# Mutating a minibinder against 2-iminobutanoate/2-iminopropanoate deaminase

The target is 2-iminobutanoate/2-iminopropanoate deaminase from Alphaproteobacteria.

Target sequence: MTNIYRNPENSYSLRSVEVPTDSRMLFISGQTATDKDGNTPSDPDIQADIVYKKIIESLDQAGMTKEDLVKTNVYITDPKYTPSVYKAGQKYNPNSKQAGTLVYVKALASPEVFIEIEAIAAKK

Starting binder: GYANFFMDIDLDDGNFMFNFPKSDSAEELKEHYLKAVERVREKYGDPKNEKYIRVTDIIKKMYEVFLPKFQ

Folding the sequences together gives this model.
């Protein structure tokens, strides 16, 4: 592992992750719980669960794992959805070593979407 | 240590920011939870206040998210 991990910010994120220039990079588009038919579950716990699963699927398609995550950006439409995000995080990435951002936004793609997560991974 | 998370809640009377400090045991986690609720009480006073209820519910749910780490 050649990434440089610096200073925990909290139990879920680090102050920084420095990636060597010779690593291959994966940029994962923002994922939501909306399915191919345009339906989004109304339960924020289910939304967070689906979003994490989609991120893991994207990593798998690239020959990477959750250990290769270096950054996540979390967008939620209300602070009340924060526990759902962390609950899914404890389930799918309990020992995460990544930089992180969580912000509250006025809206996402539709009113049924409460949670969106984009991510960056890096592997040598 | 650093918090398990930072939360900045946009309320009518400005933002209410708190952290939920990093915990090394269930006992520490409970202590941090109770201190966080007390800070909400100091700000809003009345447990029937809508903001008190909303923020304490979020804090309680965060406590419940992290508690299994220690069981």
């Amino acid at each position: 592992m050649t990434n440089i991990y610096r200073n925990p910010e909290n139990s879920y994120s680090l102050r920084s992750v420095e990636v060597p220039t010779d690593s291959r990079m994966l940029f994962i588009s923002g994922q939501t719980a909306t399915d191919k038919d345009g339906n989004t579950p109304s339960d924020p716990d289910i939304q967070a669960d689906i979003v994490y699963k989609k991120i893991i699927e994207s990593l798998d398609q690239a020959g990477m794992t959750k250990e290769d995550l270096v950054k996540t950006n979390v967008y939620i439409t209300d602070p009340k959805y924060t526990p759902s995000v962390y609950k899914a995080g404890q389930k799918y990435n309990p020992n995460s070593k990544q930089a992180g951002t969580l912000v509250y936004v006025k809206a996402l793609a539709s009113p049924e979407v409460f949670i969106e997560i984009e991510a960056i991974a890096a592997k040598k | 240590g650093y918090a398990n998370f930072f939360m900045d809640i946009d309320l009518d009377d400005g933002n209410f920011m708190f952290n939920f400090p990093k915990s090394d045991s269930a006992e520490e986690l409970k202590e941090h939870y109770l201190k966080a609720v007390e800070r909400v009480r100091e700000k809003y006073g009345d447990p029937k206040n809508e903001k008190y209820i909303r923020v304490t519910d979020i804090i309680k749910k965060m406590y419940e998210v992290f508690l299994p780490k220690f069981q």

All structures and binding effects here are computed predictions, not measurements.

## Trial 1: p.Asp10Pro

Binder Asp10, in strand 1, has no steady target contact. Would proline make predicted binding weaker or stronger?

Prediction: Stronger, and this variant becomes the running best. Pro10 rests against target Tyr104, whose aromatic side chain probably suits its nonpolar ring.

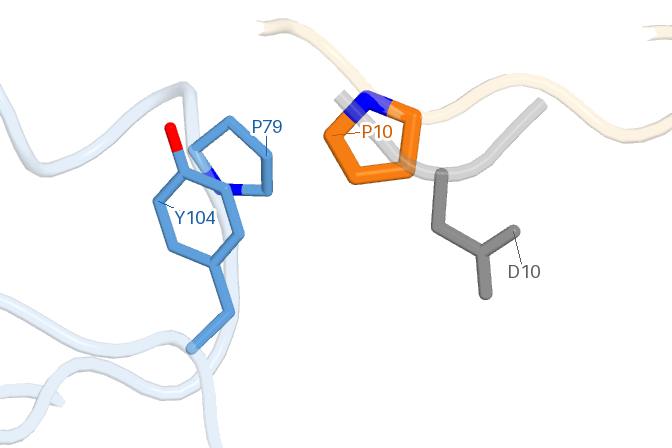
Close-up of p.Asp10Pro, with the old side chain gray, the new one orange, and target Pro79 and Tyr104 blue. Here and below, any dashes link polar atoms that lie close in one sampled model; the description keeps to bonds found in a majority of the models.

## Trial 2: p.Lys69Thr

Binder Lys69, in helix 2, lies against target Gln90. Does threonine push modelled affinity up or down?

Prediction: Neither, it seems, so lysine stays. Thr69 only grazes Gln90, suggesting that close packing here matters little.

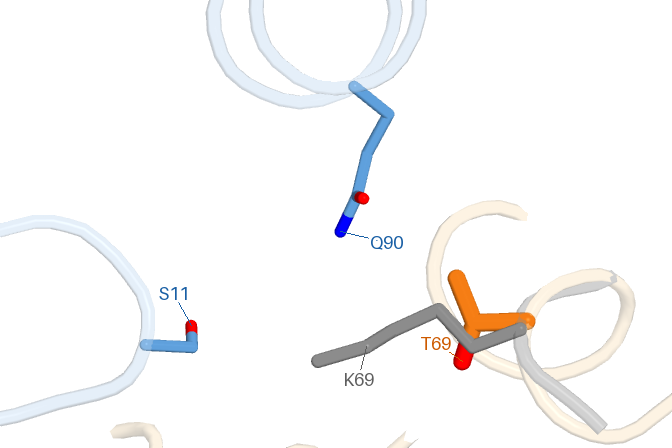
Mutation p.Lys69Thr with target Ser11 and Gln90.

## Trial 3: p.Phe66Tyr

Binder Phe66, in helix 2, touches target Tyr86. Is the tyrosine variant expected to hold the target more firmly?

Prediction: No, far less firmly. Tyr66 meets target Tyr12 instead, and binder Asp8 loses its backbone hydrogen bond to target Tyr104. The added hydroxyl may force the ring to reposition.

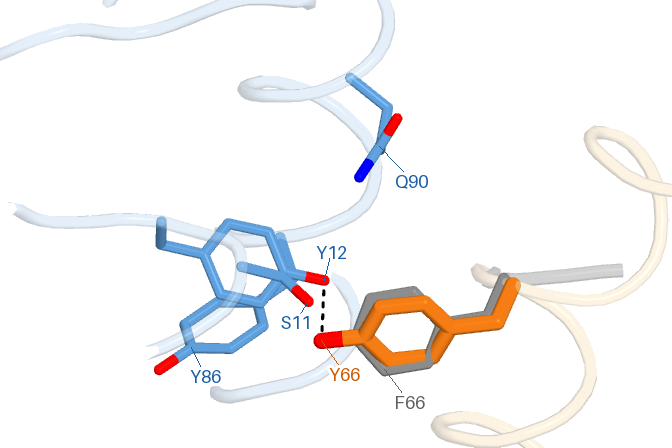
Mutation p.Phe66Tyr with target Tyr12 and Tyr86.

## Trial 4: p.Phe5Thr

Binder Phe5, in strand 1, also meets target Tyr86. What is the computed consequence of threonine?

Prediction: Reduced binding. Thr5 still touches Tyr86, but probably offers less nonpolar surface than the phenyl ring.

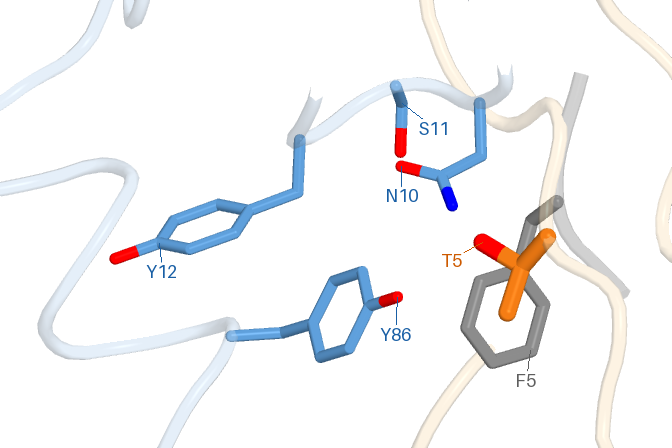
Mutation p.Phe5Thr with target Tyr12 and Tyr86.

## Trial 5: p.Arg54Ala

Binder Arg54, in helix 2, forms a salt bridge with target Asp78. Would alanine be preferred for engaging the target?

Prediction: No, the running best is expected to bind better. Ala54 has no steady contact. Losing the charge pair likely outweighs a new contact between binder Pro10 and target Pro79.

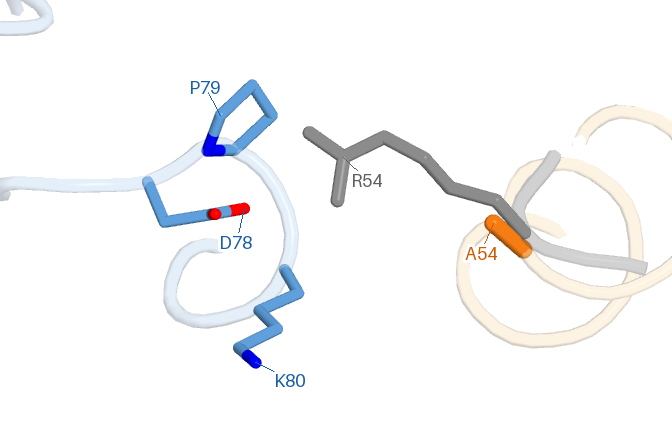
Mutation p.Arg54Ala with target Asp78, Pro79 and Lys80.

## Trial 6: p.Pro10Val

Binder Pro10 sits against target Tyr104. With valine there, does predicted binding go down?

Prediction: Yes, sharply. Val10 only brushes target Pro79 and Tyr104, and binder Phe5 leaves target Tyr86. Proline's constrained backbone may help position the strand.

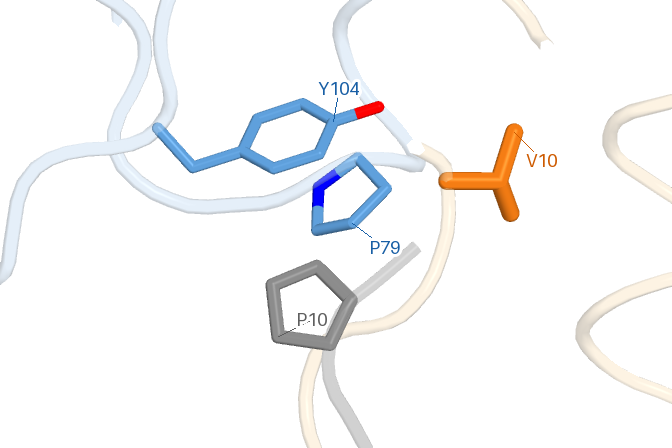
Mutation p.Pro10Val with target Pro79 and Tyr104, the old binder overlaid on the new pose.

## Trial 7: p.Arg54Met

Binder Arg54 pairs with target Asp78. Would methionine give weaker or stronger modelled binding?

Prediction: Weaker. Met54 finds no steady partner, and binder Val65 loses target Pro83, although binder Pro10 gains target Pro79. Length apparently cannot replace a polar group.

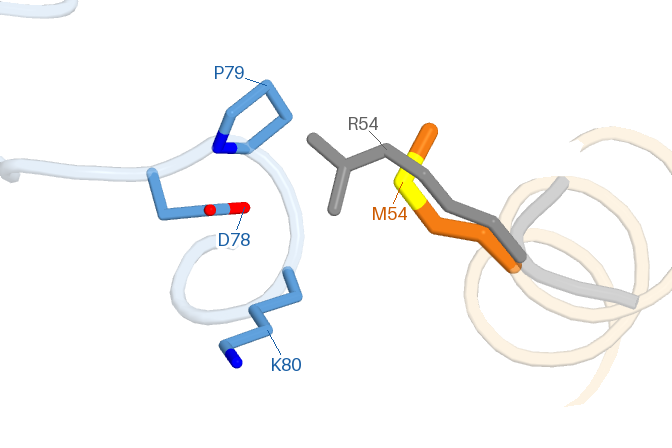
Mutation p.Arg54Met with target Asp78, Pro79 and Lys80.

## Trial 8: p.Ile58Met

Binder Ile58, in helix 2, nestles against target Pro79 and Lys80. Does methionine move predicted affinity up or down?

Prediction: Far down. Met58 touches the same residues, so the contacts do not explain the drop. Isoleucine's branched shape may fit better.

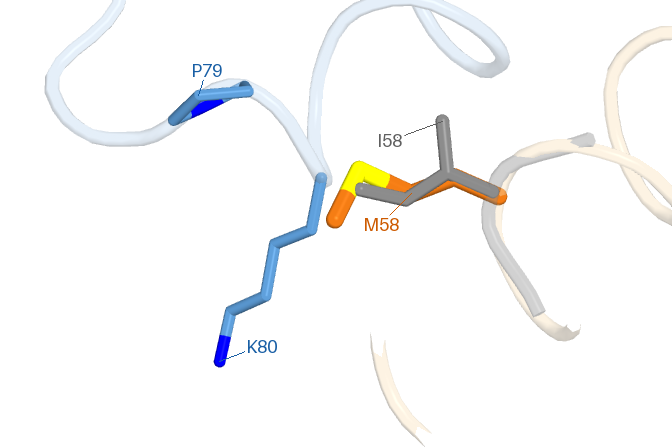
Mutation p.Ile58Met with target Pro79 and Lys80.

## Trial 9: p.Met7Ser

Binder Met7, in strand 1, contacts target Pro79 and Thr82. Is a firmer hold expected with serine?

Prediction: No, a much looser one. Ser7 makes no steady contact and the binder shifts, probably because a small polar residue cannot replace methionine's nonpolar packing.

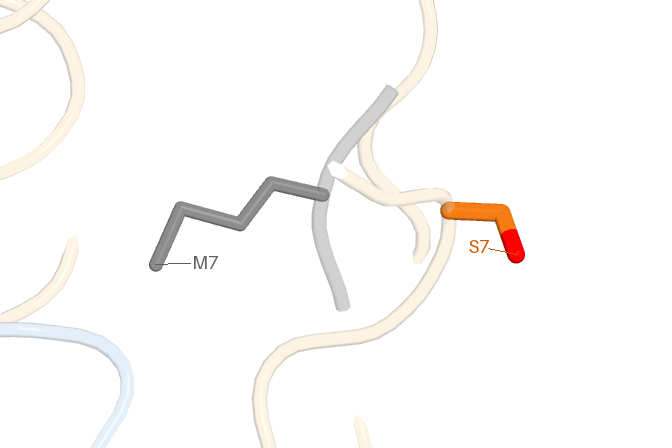
Mutation p.Met7Ser, the old binder overlaid on the new pose, with no target residue near enough to draw.

## Trial 10: p.Val65Trp

Binder Val65, in helix 2, touches Pro83, Tyr86 and Lys87 on a target helix. What does tryptophan do to computed binding?

Prediction: It greatly reduces it. The binder cannot be placed with confidence, so its contacts are uncertain. The bulky indole may not fit between the helices.

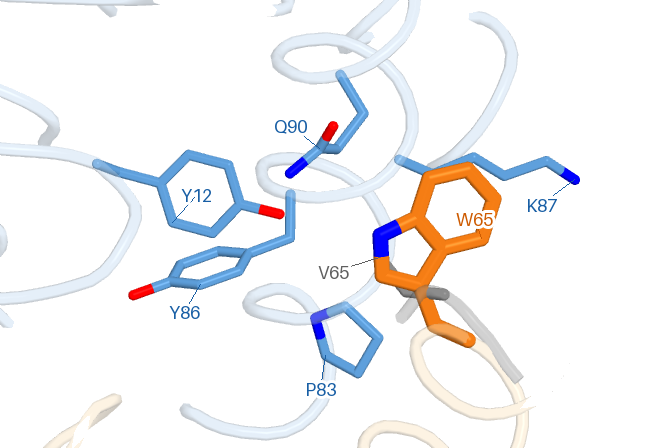
Mutation p.Val65Trp with target Pro83, Tyr86 and Lys87.

## Trial 11: p.Ile9Gln

Binder Ile9, in strand 1, leans on target Pro79. Would the glutamine variant be preferred?

Prediction: No, the running best is expected to bind far better. Gln9 lacks steady contact and the binder moves. Binder Ile58 and Phe66 gain target Pro83 and Gln90, respectively, but strand 1 loses contacts with target Thr82 and Tyr86 and its hydrogen bond to Tyr104. Nonpolar Ile9 probably anchors the strand.

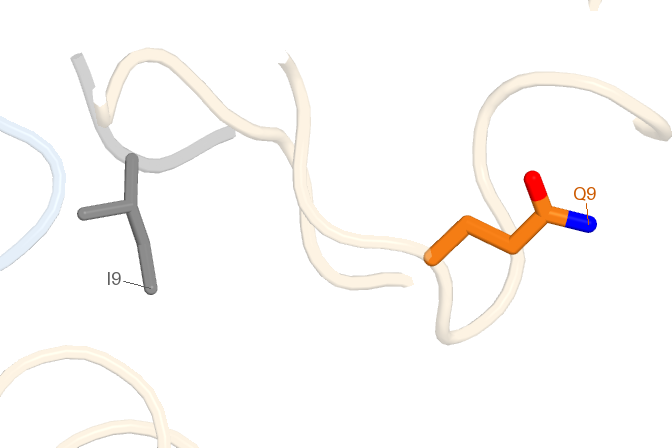
Mutation p.Ile9Gln, the old binder overlaid on the new pose, with no target residue near enough to draw.

## Trial 12: p.Val65Ile

Binder Val65 meets target Pro83, Tyr86 and Lys87. Does predicted binding fall with isoleucine?

Prediction: Yes, steeply. Ile65 keeps Pro83 and Lys87 but loses Tyr86, while binder Pro10 gains target Pro79. Even one extra carbon seems to disturb the fit.

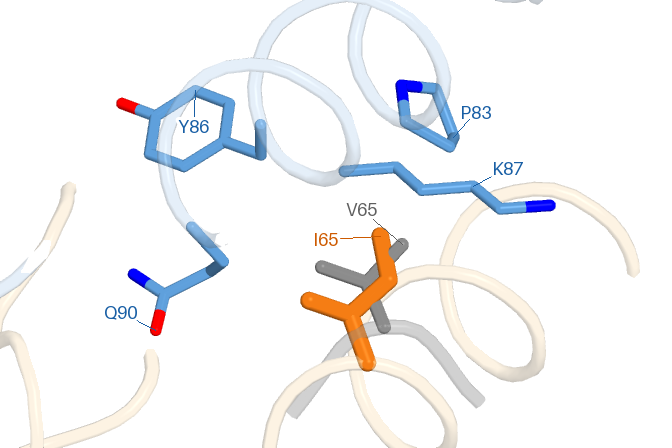
Mutation p.Val65Ile with target Pro83, Tyr86 and Lys87.

## Trial 13: p.Ile58Val

Binder Ile58 rests on target Pro79 and Lys80. Would valine weaken or strengthen modelled binding?

Prediction: Weaken it greatly. Val58 only skims target Pro79, Lys80 and Pro83, although binder Pro10 gains Pro79. Valine keeps the branching but probably lacks the reach.

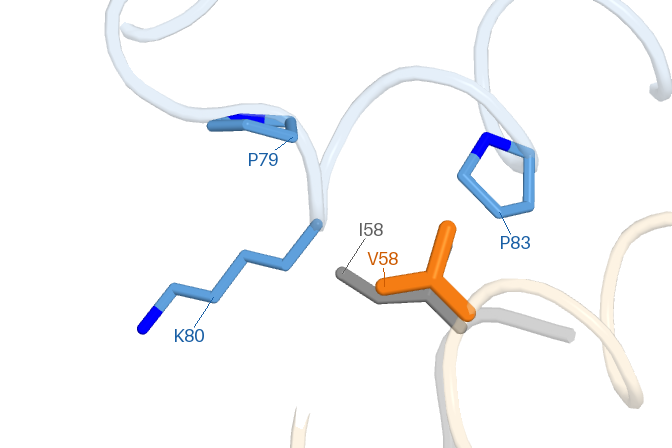
Mutation p.Ile58Val with target Pro79, Lys80 and Pro83.

## Trial 14: p.Arg54Lys

Binder Arg54 makes its salt bridge to target Asp78. Does lysine raise or lower predicted affinity?

Prediction: Neither, it seems, so arginine stays. Lys54 keeps the bridge, and binder Pro10 gains target Pro79. Either positive group apparently satisfies the carboxylate.

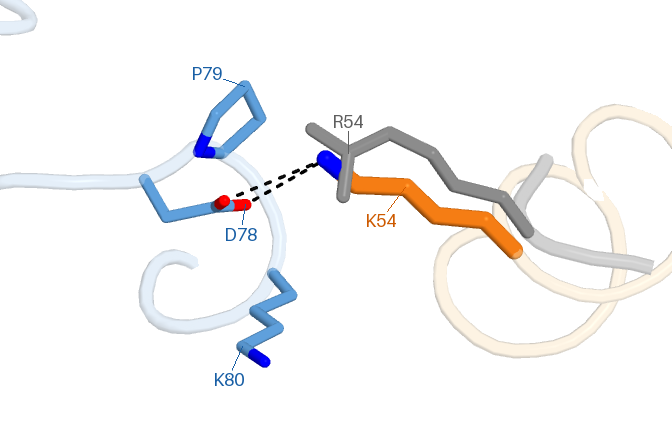
Mutation p.Arg54Lys with target Asp78, Pro79 and Lys80.

## Trial 15: p.Arg54Tyr

Binder Arg54 offers target Asp78 a positive charge. Is the target expected to be held more firmly with tyrosine?

Prediction: Yes, more firmly, and this variant becomes the running best. Tyr54 hydrogen-bonds to Asp78 and lies against it and target Lys80. Binder Ala3 gains a backbone hydrogen bond to target Ser11, binder Pro10 gains target Pro79, and binder Val65 loses target Pro83. Combining a polar bond with ring packing probably helps.

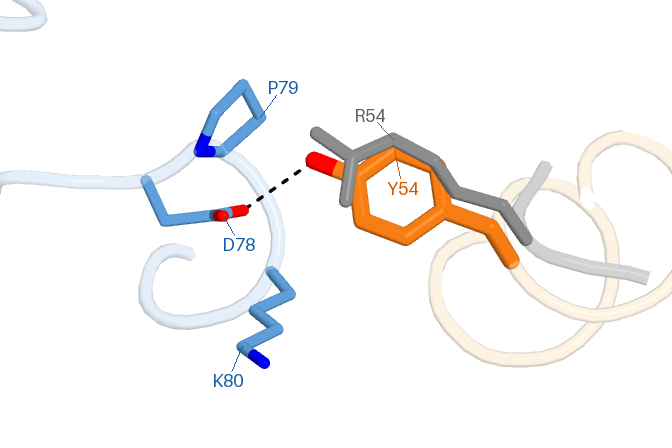
Mutation p.Arg54Tyr with target Asp78, Pro79 and Lys80.

## Trial 16: p.Asp8Phe

Binder Asp8, in strand 1, makes a backbone hydrogen bond to target Tyr104. How does phenylalanine affect computed binding?

Prediction: It reduces it. The bond survives, but binder Met7 loses target Pro79. The larger side chain may unsettle its neighbour.

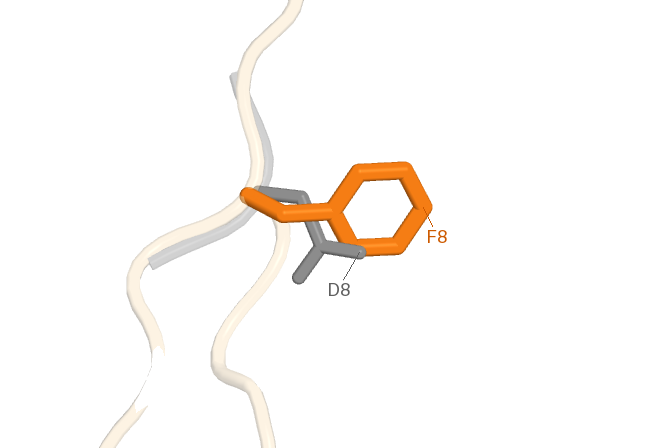
Mutation p.Asp8Phe, with no target residue near enough to draw.

## Trial 17: p.Val65Phe

Binder Val65 now touches target Tyr86, Lys87 and Gln90. Would phenylalanine be preferred here?

Prediction: No, the running best is expected to bind better. Phe65 keeps those partners and binder Phe66 gains target Ser11, so the contacts leave the decline unexplained. The site may favor a compact residue.

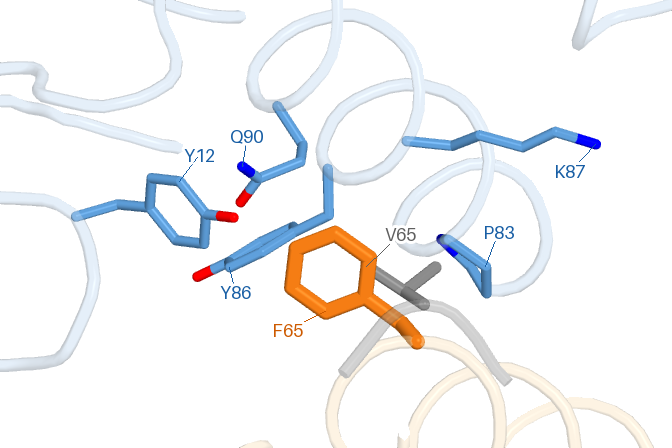
Mutation p.Val65Phe with target Tyr86, Lys87 and Gln90.

## What this target wants from a binder

The overall best design carries p.Asp10Pro + p.Arg54Tyr. Its interface is modelled with confidence, and its predicted binding is far better than that of the starting binder.

Final binder: GYANFFMDIPLDDGNFMFNFPKSDSAEELKEHYLKAVERVREKYGDPKNEKYIYVTDIIKKMYEVFLPKFQ

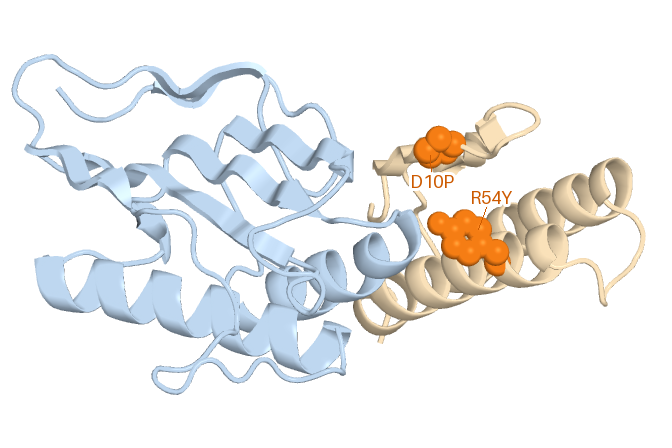
The final complex, with the target pale blue, the binder pale orange, and the side chains from p.Asp10Pro + p.Arg54Tyr as orange spheres.

The predictions favor close nonpolar packing along the target's helical surface from Pro79 to Lys87. Binder Phe5, Met7, Ile58 and Val65 supply it, alongside the untested Lys61 and Met62. Binder Ile9 and Phe66 also appear worth keeping, although neither has a steady target contact in the final model.

Around this core, the predictions favor binder Pro10 against target Tyr104, with binder Asp8 retained nearby. Binder position 54 needs a polar partner for target Asp78, and tyrosine, which adds packing, fares best of those tried. Binder position 69 tolerates lysine or threonine.

In the binder, the predictions argue against polar replacements at 5, 7, 9 and 66, nonpolar ones at 54, phenylalanine at 8, valine at 10, a shorter or unbranched chain at 58, and side chains larger than valine at 65.